# Substitutions in a minibinder against a HAD-IA family hydrolase

The target is a HAD-IA family hydrolase from an Actinomycetes bacterium.

Target sequence: MAPGQYSVITPMLDKVSELRKRGYATGLLTNSFAEFRPTMQRDLRFEDFSAVVESFAIGARKPEPAIYEATAQMLQVQHSEILYLDDFPQNIAMAQTFSWSTIEVRDPLLALAEIDSFLPD

Starting binder sequence: MRKRIALLLGIDPENGLESKNGKPFTEELFERMGKAKDYEEKIQVLLELLDEYKDNPEFVRFLKVLIDDFKEAYEEERQ

Structure prediction before any mutation:
């Protein structure tokens, strides 16, 4: 499986779409470039998220604390209401200082299955 | 009424790509691009990365898309 292909990401994006239809807030938090937004919008299906938080728009990037505060504000939720998935340990460690629930992604399918354990339904 | 649990995904453009120097490629990319002052310096950084990772087809594919997007953004800015 080649990096940069979205075969492993597609099940996660489908989960986002499912949860949004069920009334959950959904967000994307990304370190990116304004110039790369056309590719990101298409490949990650920005329209399926309630909020998309981009480092270049905030002026801070993961794991800098400011983007985490901005993310909670943009999602309009309390920090304790966030379940955050990221495969980079430093990003997860910072999220935990804000008391976010976290899943550090090593195996995407196992991480996907773990999401359900946080849902009240 | 919105449910109170929010699912947040942390996905970056280079997700899944590993740096040669043992740190995440995200850090290398953003460090070098952050020092670039204008379009020419940014393209030069991307071309240098492309050469450094030329033996890895996944990096080459990603960097070519990134270069193309930077070129298109620059051309649109000039319109």
């Amino acid at each position: 499986m080649a990096p940069g292909q979205y075969s492993v990401i597609t099940p996660m994006l489908d989960k986002v779409s499912e949860l949004r239809k069920r009334g959950y807030a959904t967000g994307l938090l990304t370190n990116s470039f304004a110039e790369f937004r056309p590719t990101m919008q298409r490949d990650l299906r920005f329209e399926d998220f309630s909020a998309v938080v981009e480092s270049f728009a905030i002026g801070a990037r993961k794991p800098e604390p400011a983007i985490y505060e901005a993310t909670a504000q943009m999602l309009q939720v309390q920090h304790s209401e966030i379940l955050y998935l990221d495969d980079f340990p430093q990003n997860i460690a910072m999220a935990q200082t804000f008391s976010w629930s976290t899943i550090e992604v090593r195996d995407p399918l196992l991480a996907l299955a773990e999401i359900d354990s946080f849902l009240p339904d | 009424m919105r449910k109170r649990i929010a699912l947040l995904l942390g996905i970056d453009p280079e997700n899944g790509l590993e740096s040669k120097n043992g740190k995440p490629f995200t850090e290398e990319l953003f460090e070098r691009m952050g020092k670039a002052k204008d379009y020419e310096e940014k393209i030069q950084v991307l071309l240098e990365l492309l050469d450094e990772y030329k033996d890895n087809p996944e990096f080459v594919r990603f960097l070519k898309v990134l270069i193309d997007d930077f070129k298109e953004a620059y051309e649109e800015e000039r319109q």

Every structure and binding outcome here is a computed prediction, not a measurement.

Trial 1. The starting binder, our first reference, receives L8A and V65F. Its strand residue L8 lies among target side chains including L28, I82, Y84 and W100, while V65, in its third helix, touches target F36. Against the reference, this variant loses heavily on predicted affinity. A8 keeps its backbone hydrogen bonds but packs only against target Y84, and F65 merely grazes target M1 and F36. Lost packing or awkward bulk could be responsible, and this trial alone cannot separate them.

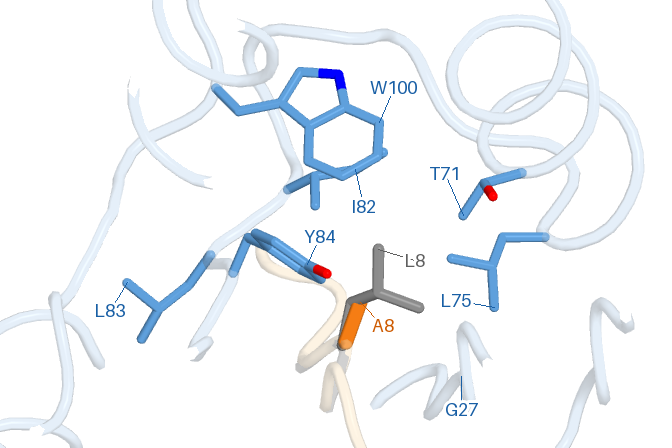
L8A near target T71, I82, Y84 and W100, with the old side chain gray, the new one orange and target residues blue. Dashes in these pictures mark polar contacts in a single prediction; a bond that most other predictions lack is treated as absent in the text.

Trial 2. L9P comes with P13I. The binder's L9 touches target M12, V16, F49 and L85 and makes backbone hydrogen bonds to G27 and L29; its loop residue P13 meets target S32, F36 and M40. This binder is expected to hold the target less avidly than the reference. P9 retains only target M12, and I13 only target F36. Proline lacks a backbone NH and probably disrupts the strand pairing, though P13I may contribute.

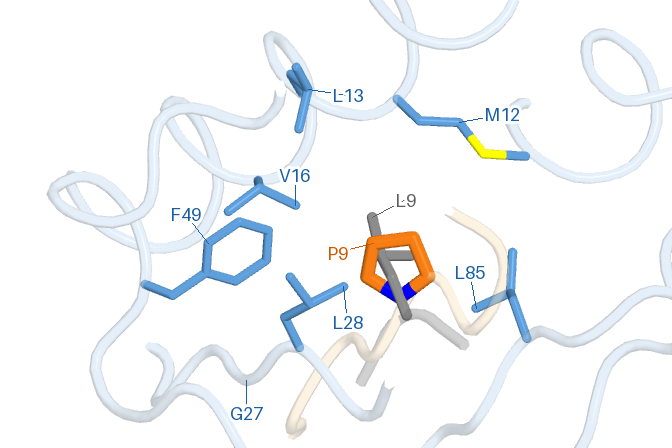
L9P with target M12, V16, G27, F49 and L85.

Trial 3. Consider F30N, which removes a ring in the binder's first helix from target N31, S32, F33 and R61. Relative to the reference, predicted affinity is sharply lowered. N30 reaches only target F33, and the binder's P24, M33 and V65 lose contacts too. A small polar amide seems unable to cover this target loop as the ring does.

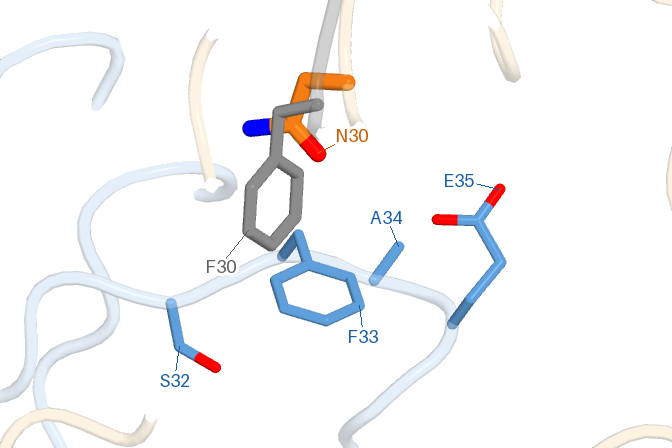
F30N near target S32, F33, A34 and E35, with the old binder overlaid on the new pose.

Trial 4. L8A now appears alone, trimming the leucine that sits among target L28, I82, Y84 and W100. Against the reference, the variant roughly ties on predicted affinity. A8 again touches target Y84 and keeps its backbone bonds to L83 and L85, which may matter more than the side chain. The loss in trial 1 therefore points to V65F, alone or in combination with L8A.

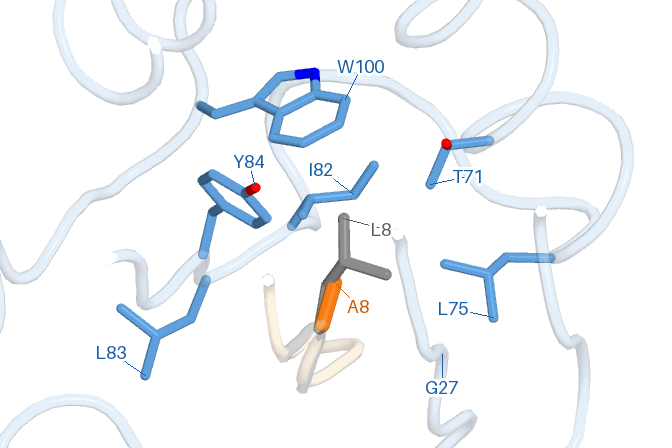
L8A with target T71, I82, L83, Y84 and W100.

Trial 5. N15S shortens a binder loop residue that only brushes target D87. The binder with N15S is predicted to bind about as avidly as the reference. S15 makes a similarly faint contact with target Q5, and binder P24 leaves target F88. Position 15 appears too peripheral for this swap to matter.

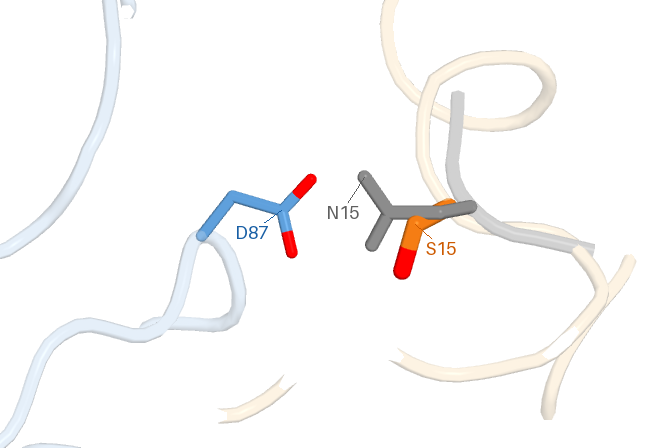
N15S beside target D87.

Trial 6. Consider I5L, just ahead of the binder's strand, where isoleucine rests against target Y24. Modelled affinity is neither appreciably raised nor lowered relative to the reference. Leucine meets the same tyrosine, so these equally sized hydrophobic side chains look interchangeable here.

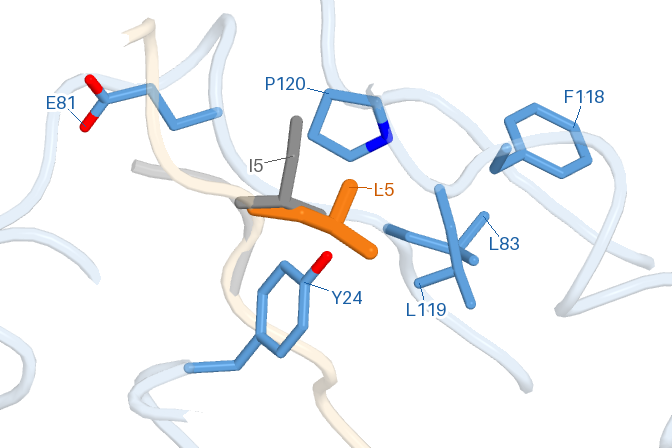
I5L with target Y24, E81, L83 and L119.

Trial 7. L66A shrinks a residue in the binder's third helix that leans on target F36. Against the reference, the L66A variant wins on predicted affinity and becomes the new reference. A66 still touches target F36, which gains a contact with binder F70 and loses one with binder V65. The smaller side chain may let the helix settle differently, bringing the aromatic rings together.

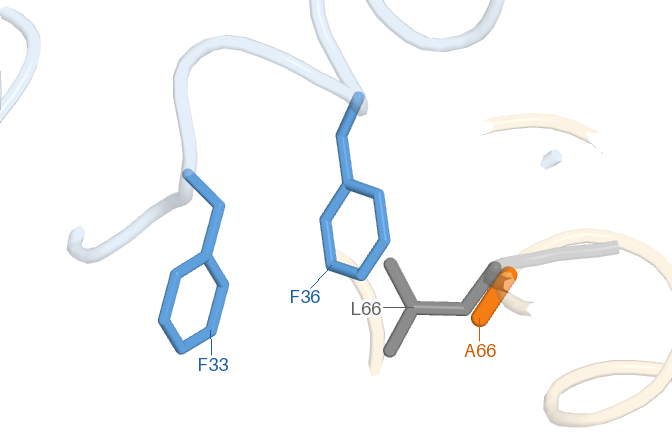
L66A with target F33 and F36.

Trial 8. L8M is paired with Y39G. The binder's L8 occupies its largely hydrophobic site by target I82 and Y84, while Y39, in its second helix, touches and hydrogen-bonds to target E35. This binder is expected to bind less avidly than the reference. M8 keeps most of the old contacts, trading target W100 for L75, but G39 has no lasting partner. Losing the tyrosine is the likelier cause, especially as glycine tends to destabilize helices, though neither substitution is isolated.

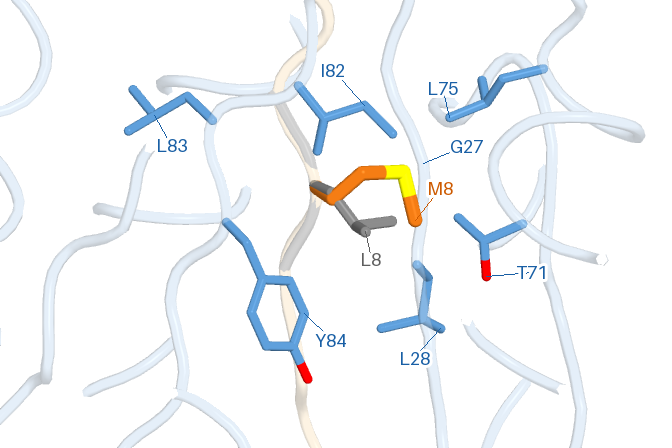
L8M with target L28, T71, L75, I82 and Y84.

Trial 9. Consider L9A with V65A. The binder's L9 nestles against target M12, V16, F49 and L85, whereas its V65 now only skims target T39. Predicted affinity falls far below that of the reference. A9 keeps its backbone bonds but loses its packing, A65 lightly brushes target T39 and R42, and binder F30 slips off target N31 and S32. An emptied hydrophobic pocket at position 9 is a plausible cause, although V65A may share the blame.

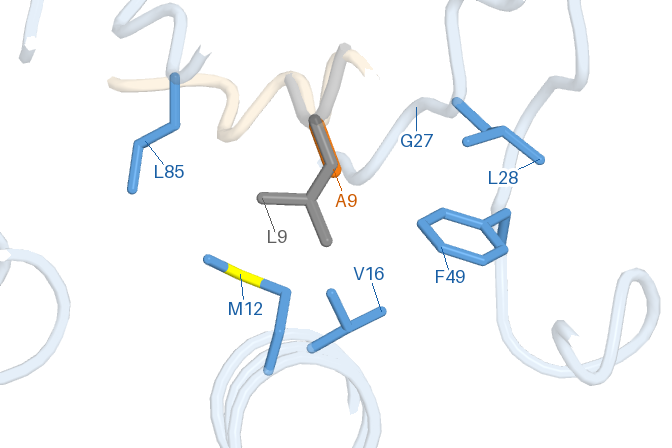
L9A with target M12, V16, F49 and L85.

Trial 10. L9F puts a ring where leucine touches target M12, V16, F49 and L85. Against the reference, the L9F variant comes out about even on predicted affinity. F9 preserves the backbone pairing and gives up target F49 while reaching L19 and I115. The pocket seems able to accept a larger hydrophobic group without rewarding it.

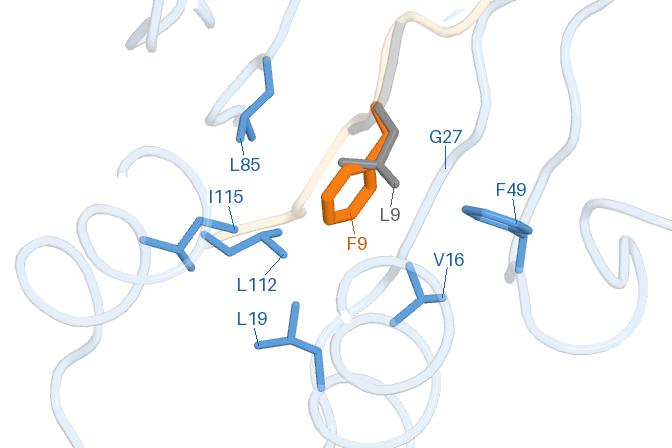
L9F with target V16, L19, F49, L85 and I115.

Trial 11. P24Y replaces a binder loop proline lying against target F88. The binder with P24Y is predicted to bind roughly as avidly as the reference. Y24 finds no consistent partner on the target, suggesting that the proline's contact is dispensable.

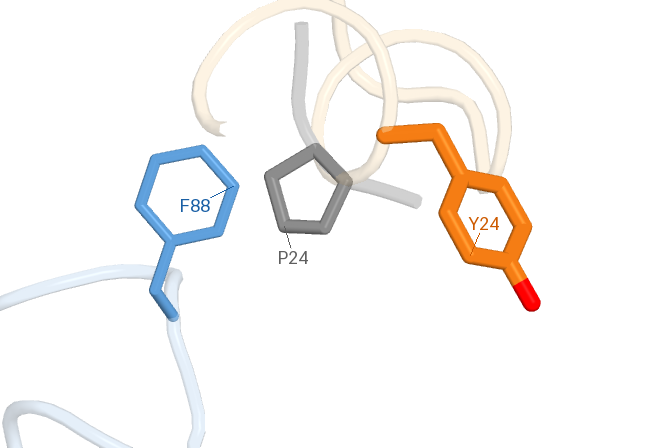
P24Y beside target F88.

Trial 12. Consider L17Y, at a binder loop leucine that touches target P3. Relative to the reference, computed affinity is greatly lowered. Y17 loses that contact and makes only a glancing one with target Q5. So small a change in contacts does not explain so large a drop.

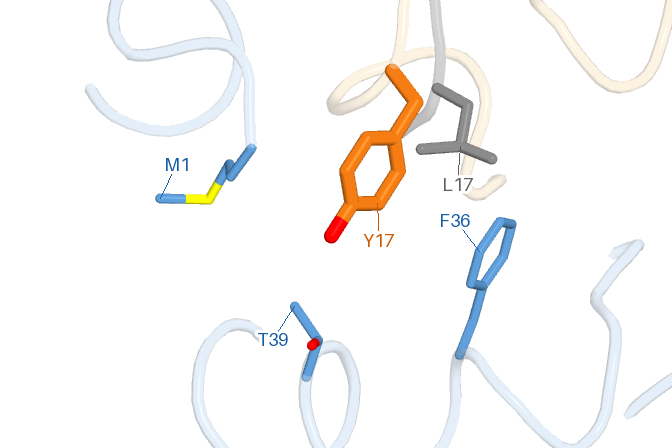
L17Y near target M1, F36 and T39, with the old binder overlaid on the new pose.

Trial 13. G10S comes with E14G. The binder's strand residue G10 makes a backbone hydrogen bond to target L85, and its loop residue E14 has no stable contact. Against the reference, this variant wins on predicted affinity, so both substitutions join L66A in the new reference. S10 keeps the backbone bond, sits against target Y84 and D86, and hydrogen-bonds to target K62 and D86. Binder G14 just grazes target M1 and A2, while binder E27 gains a hydrogen bond to target Q90. A small hydroxyl plausibly suits the charged groups beside the strand, but E14G could also contribute.

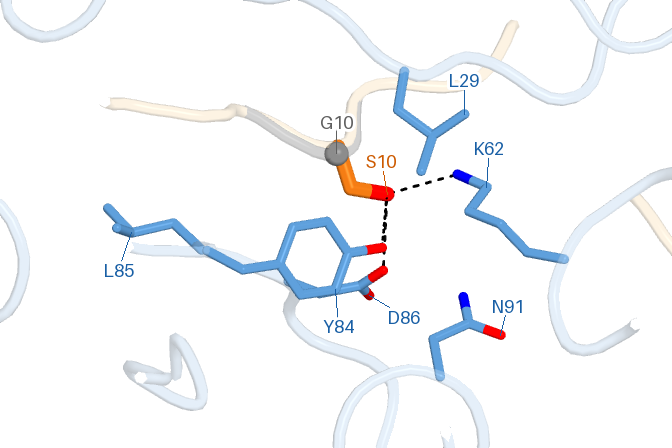
G10S with target K62, Y84, L85 and D86.

Trial 14. L7I is combined with E58D. The binder's strand residue L7 touches target V16, L19, L83 and I115, while E58, in its third helix, has no regular partner. This binder is expected to bind about as avidly as the reference. I7 meets target L19 and Y24 and retains backbone bonds to A25 and G27; D58 hardly reaches target G4. Both changes are conservative, and the preserved strand pairing may be why they are tolerated.

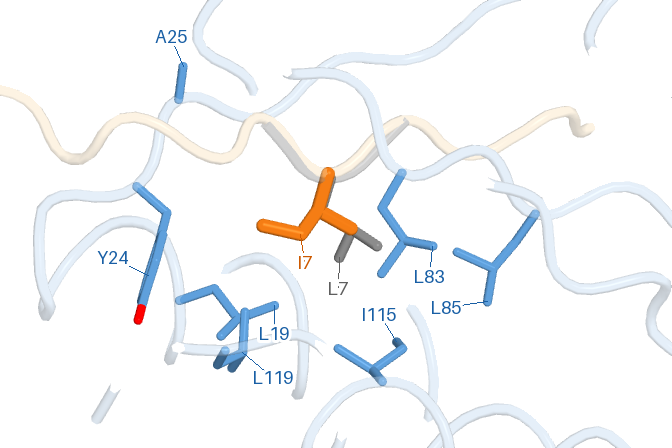
L7I with target L19, Y24, L83 and I115.

Trial 15. Consider F30A, which cuts back the binder ring spanning target N31, S32, F33 and R61. Relative to the reference, predicted affinity is lowered. A30 touches only target F33, and the binder's E27 and Y39 lose their hydrogen bonds to the target. As with asparagine, the replacement is probably too small to span this surface.

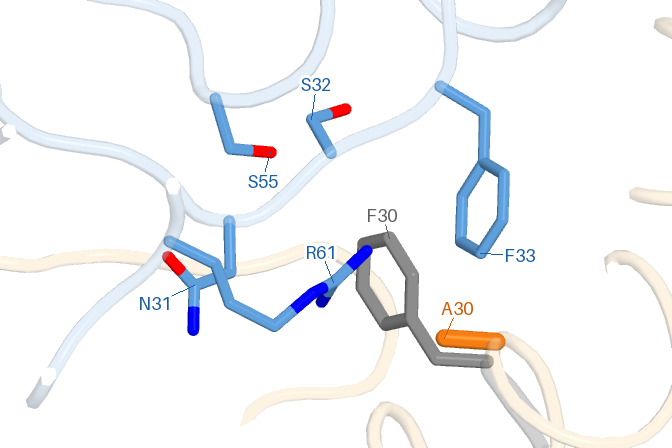
F30A with target N31, S32, F33 and R61.

Trial 16. P24R and F30I replace the binder's proline on target F88 and its ring across target N31, S32, F33 and R61. Against the reference, the variant loses by a wide margin on predicted affinity. R24 has no persistent contact, and I30 keeps only target N31 and F33. The earlier trials at these positions make F30I the stronger suspect, hinting that hydrophobicity cannot replace the ring's shape, but the arginine is untested alone.

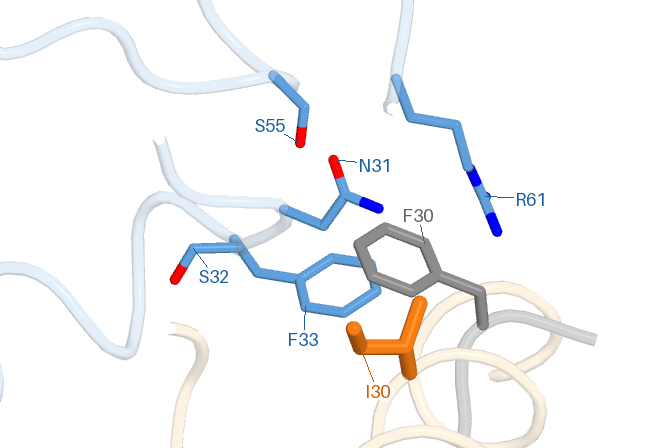
F30I with target N31, S32, F33 and R61.

Trial 17. L9F returns alongside A73I. In the reference, L9 touches target V16, F49 and L85, and A73, in the third helix, touches target E35. This binder is predicted to bind far less avidly than the reference. F9 makes the same contacts as in trial 10, I73 adds target P38, and binder L7 loses target V16 and I115. Since L9F was tolerated before, crowding by isoleucine is a reasonable guess, though L9F might also behave differently now that G10S and E14G are present.

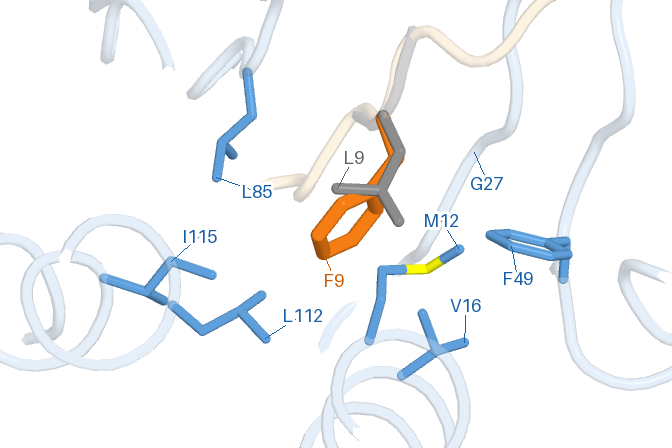
L9F with target M12, V16, F49, L85 and I115.

The best design overall comes from trial 13 and carries G10S, E14G and L66A. It is predicted to bind far better than the starting binder, and its interface is modelled with confidence.

Final binder sequence: MRKRIALLLSIDPGNGLESKNGKPFTEELFERMGKAKDYEEKIQVLLELLDEYKDNPEFVRFLKVAIDDFKEAYEEERQ

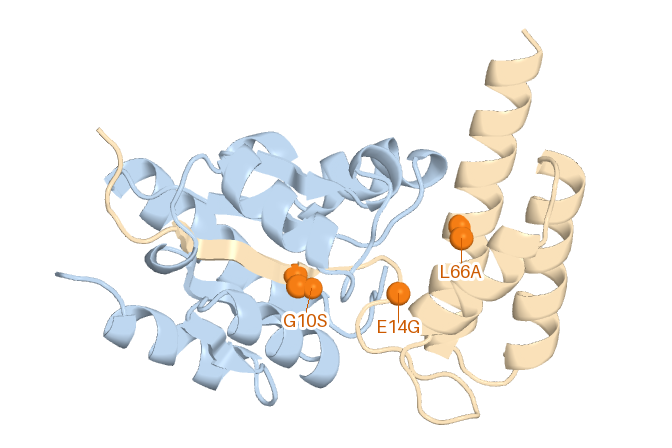
The whole final complex, with the target pale blue, the binder pale orange and side chains that differ from the start as orange spheres.

The predictions favor a binder whose strand, residues 6 to 11, pairs through its backbone with the target stretches around G27 and L85. Position 9 appears to want a large hydrophobic side chain, with leucine the safest choice, while position 7 accepts leucine or isoleucine and position 8 tolerates alanine. Serine at 10, favored together with glycine at 14, adds hydrogen bonds to target K62 and D86.

On the binder's helices, the predictions favor phenylalanine at 30 across target N31 to F33, and a small alanine at 66 with F70 alongside it against target F36. Binder Y39, facing target E35, is probably worth keeping, as is the loop's L17. They argue against smaller residues at binder position 30 and tyrosine at 17. Less certainly, because the evidence comes from paired substitutions, they also discourage proline or alanine at 9, glycine at 39 and added bulk at 65 or 73.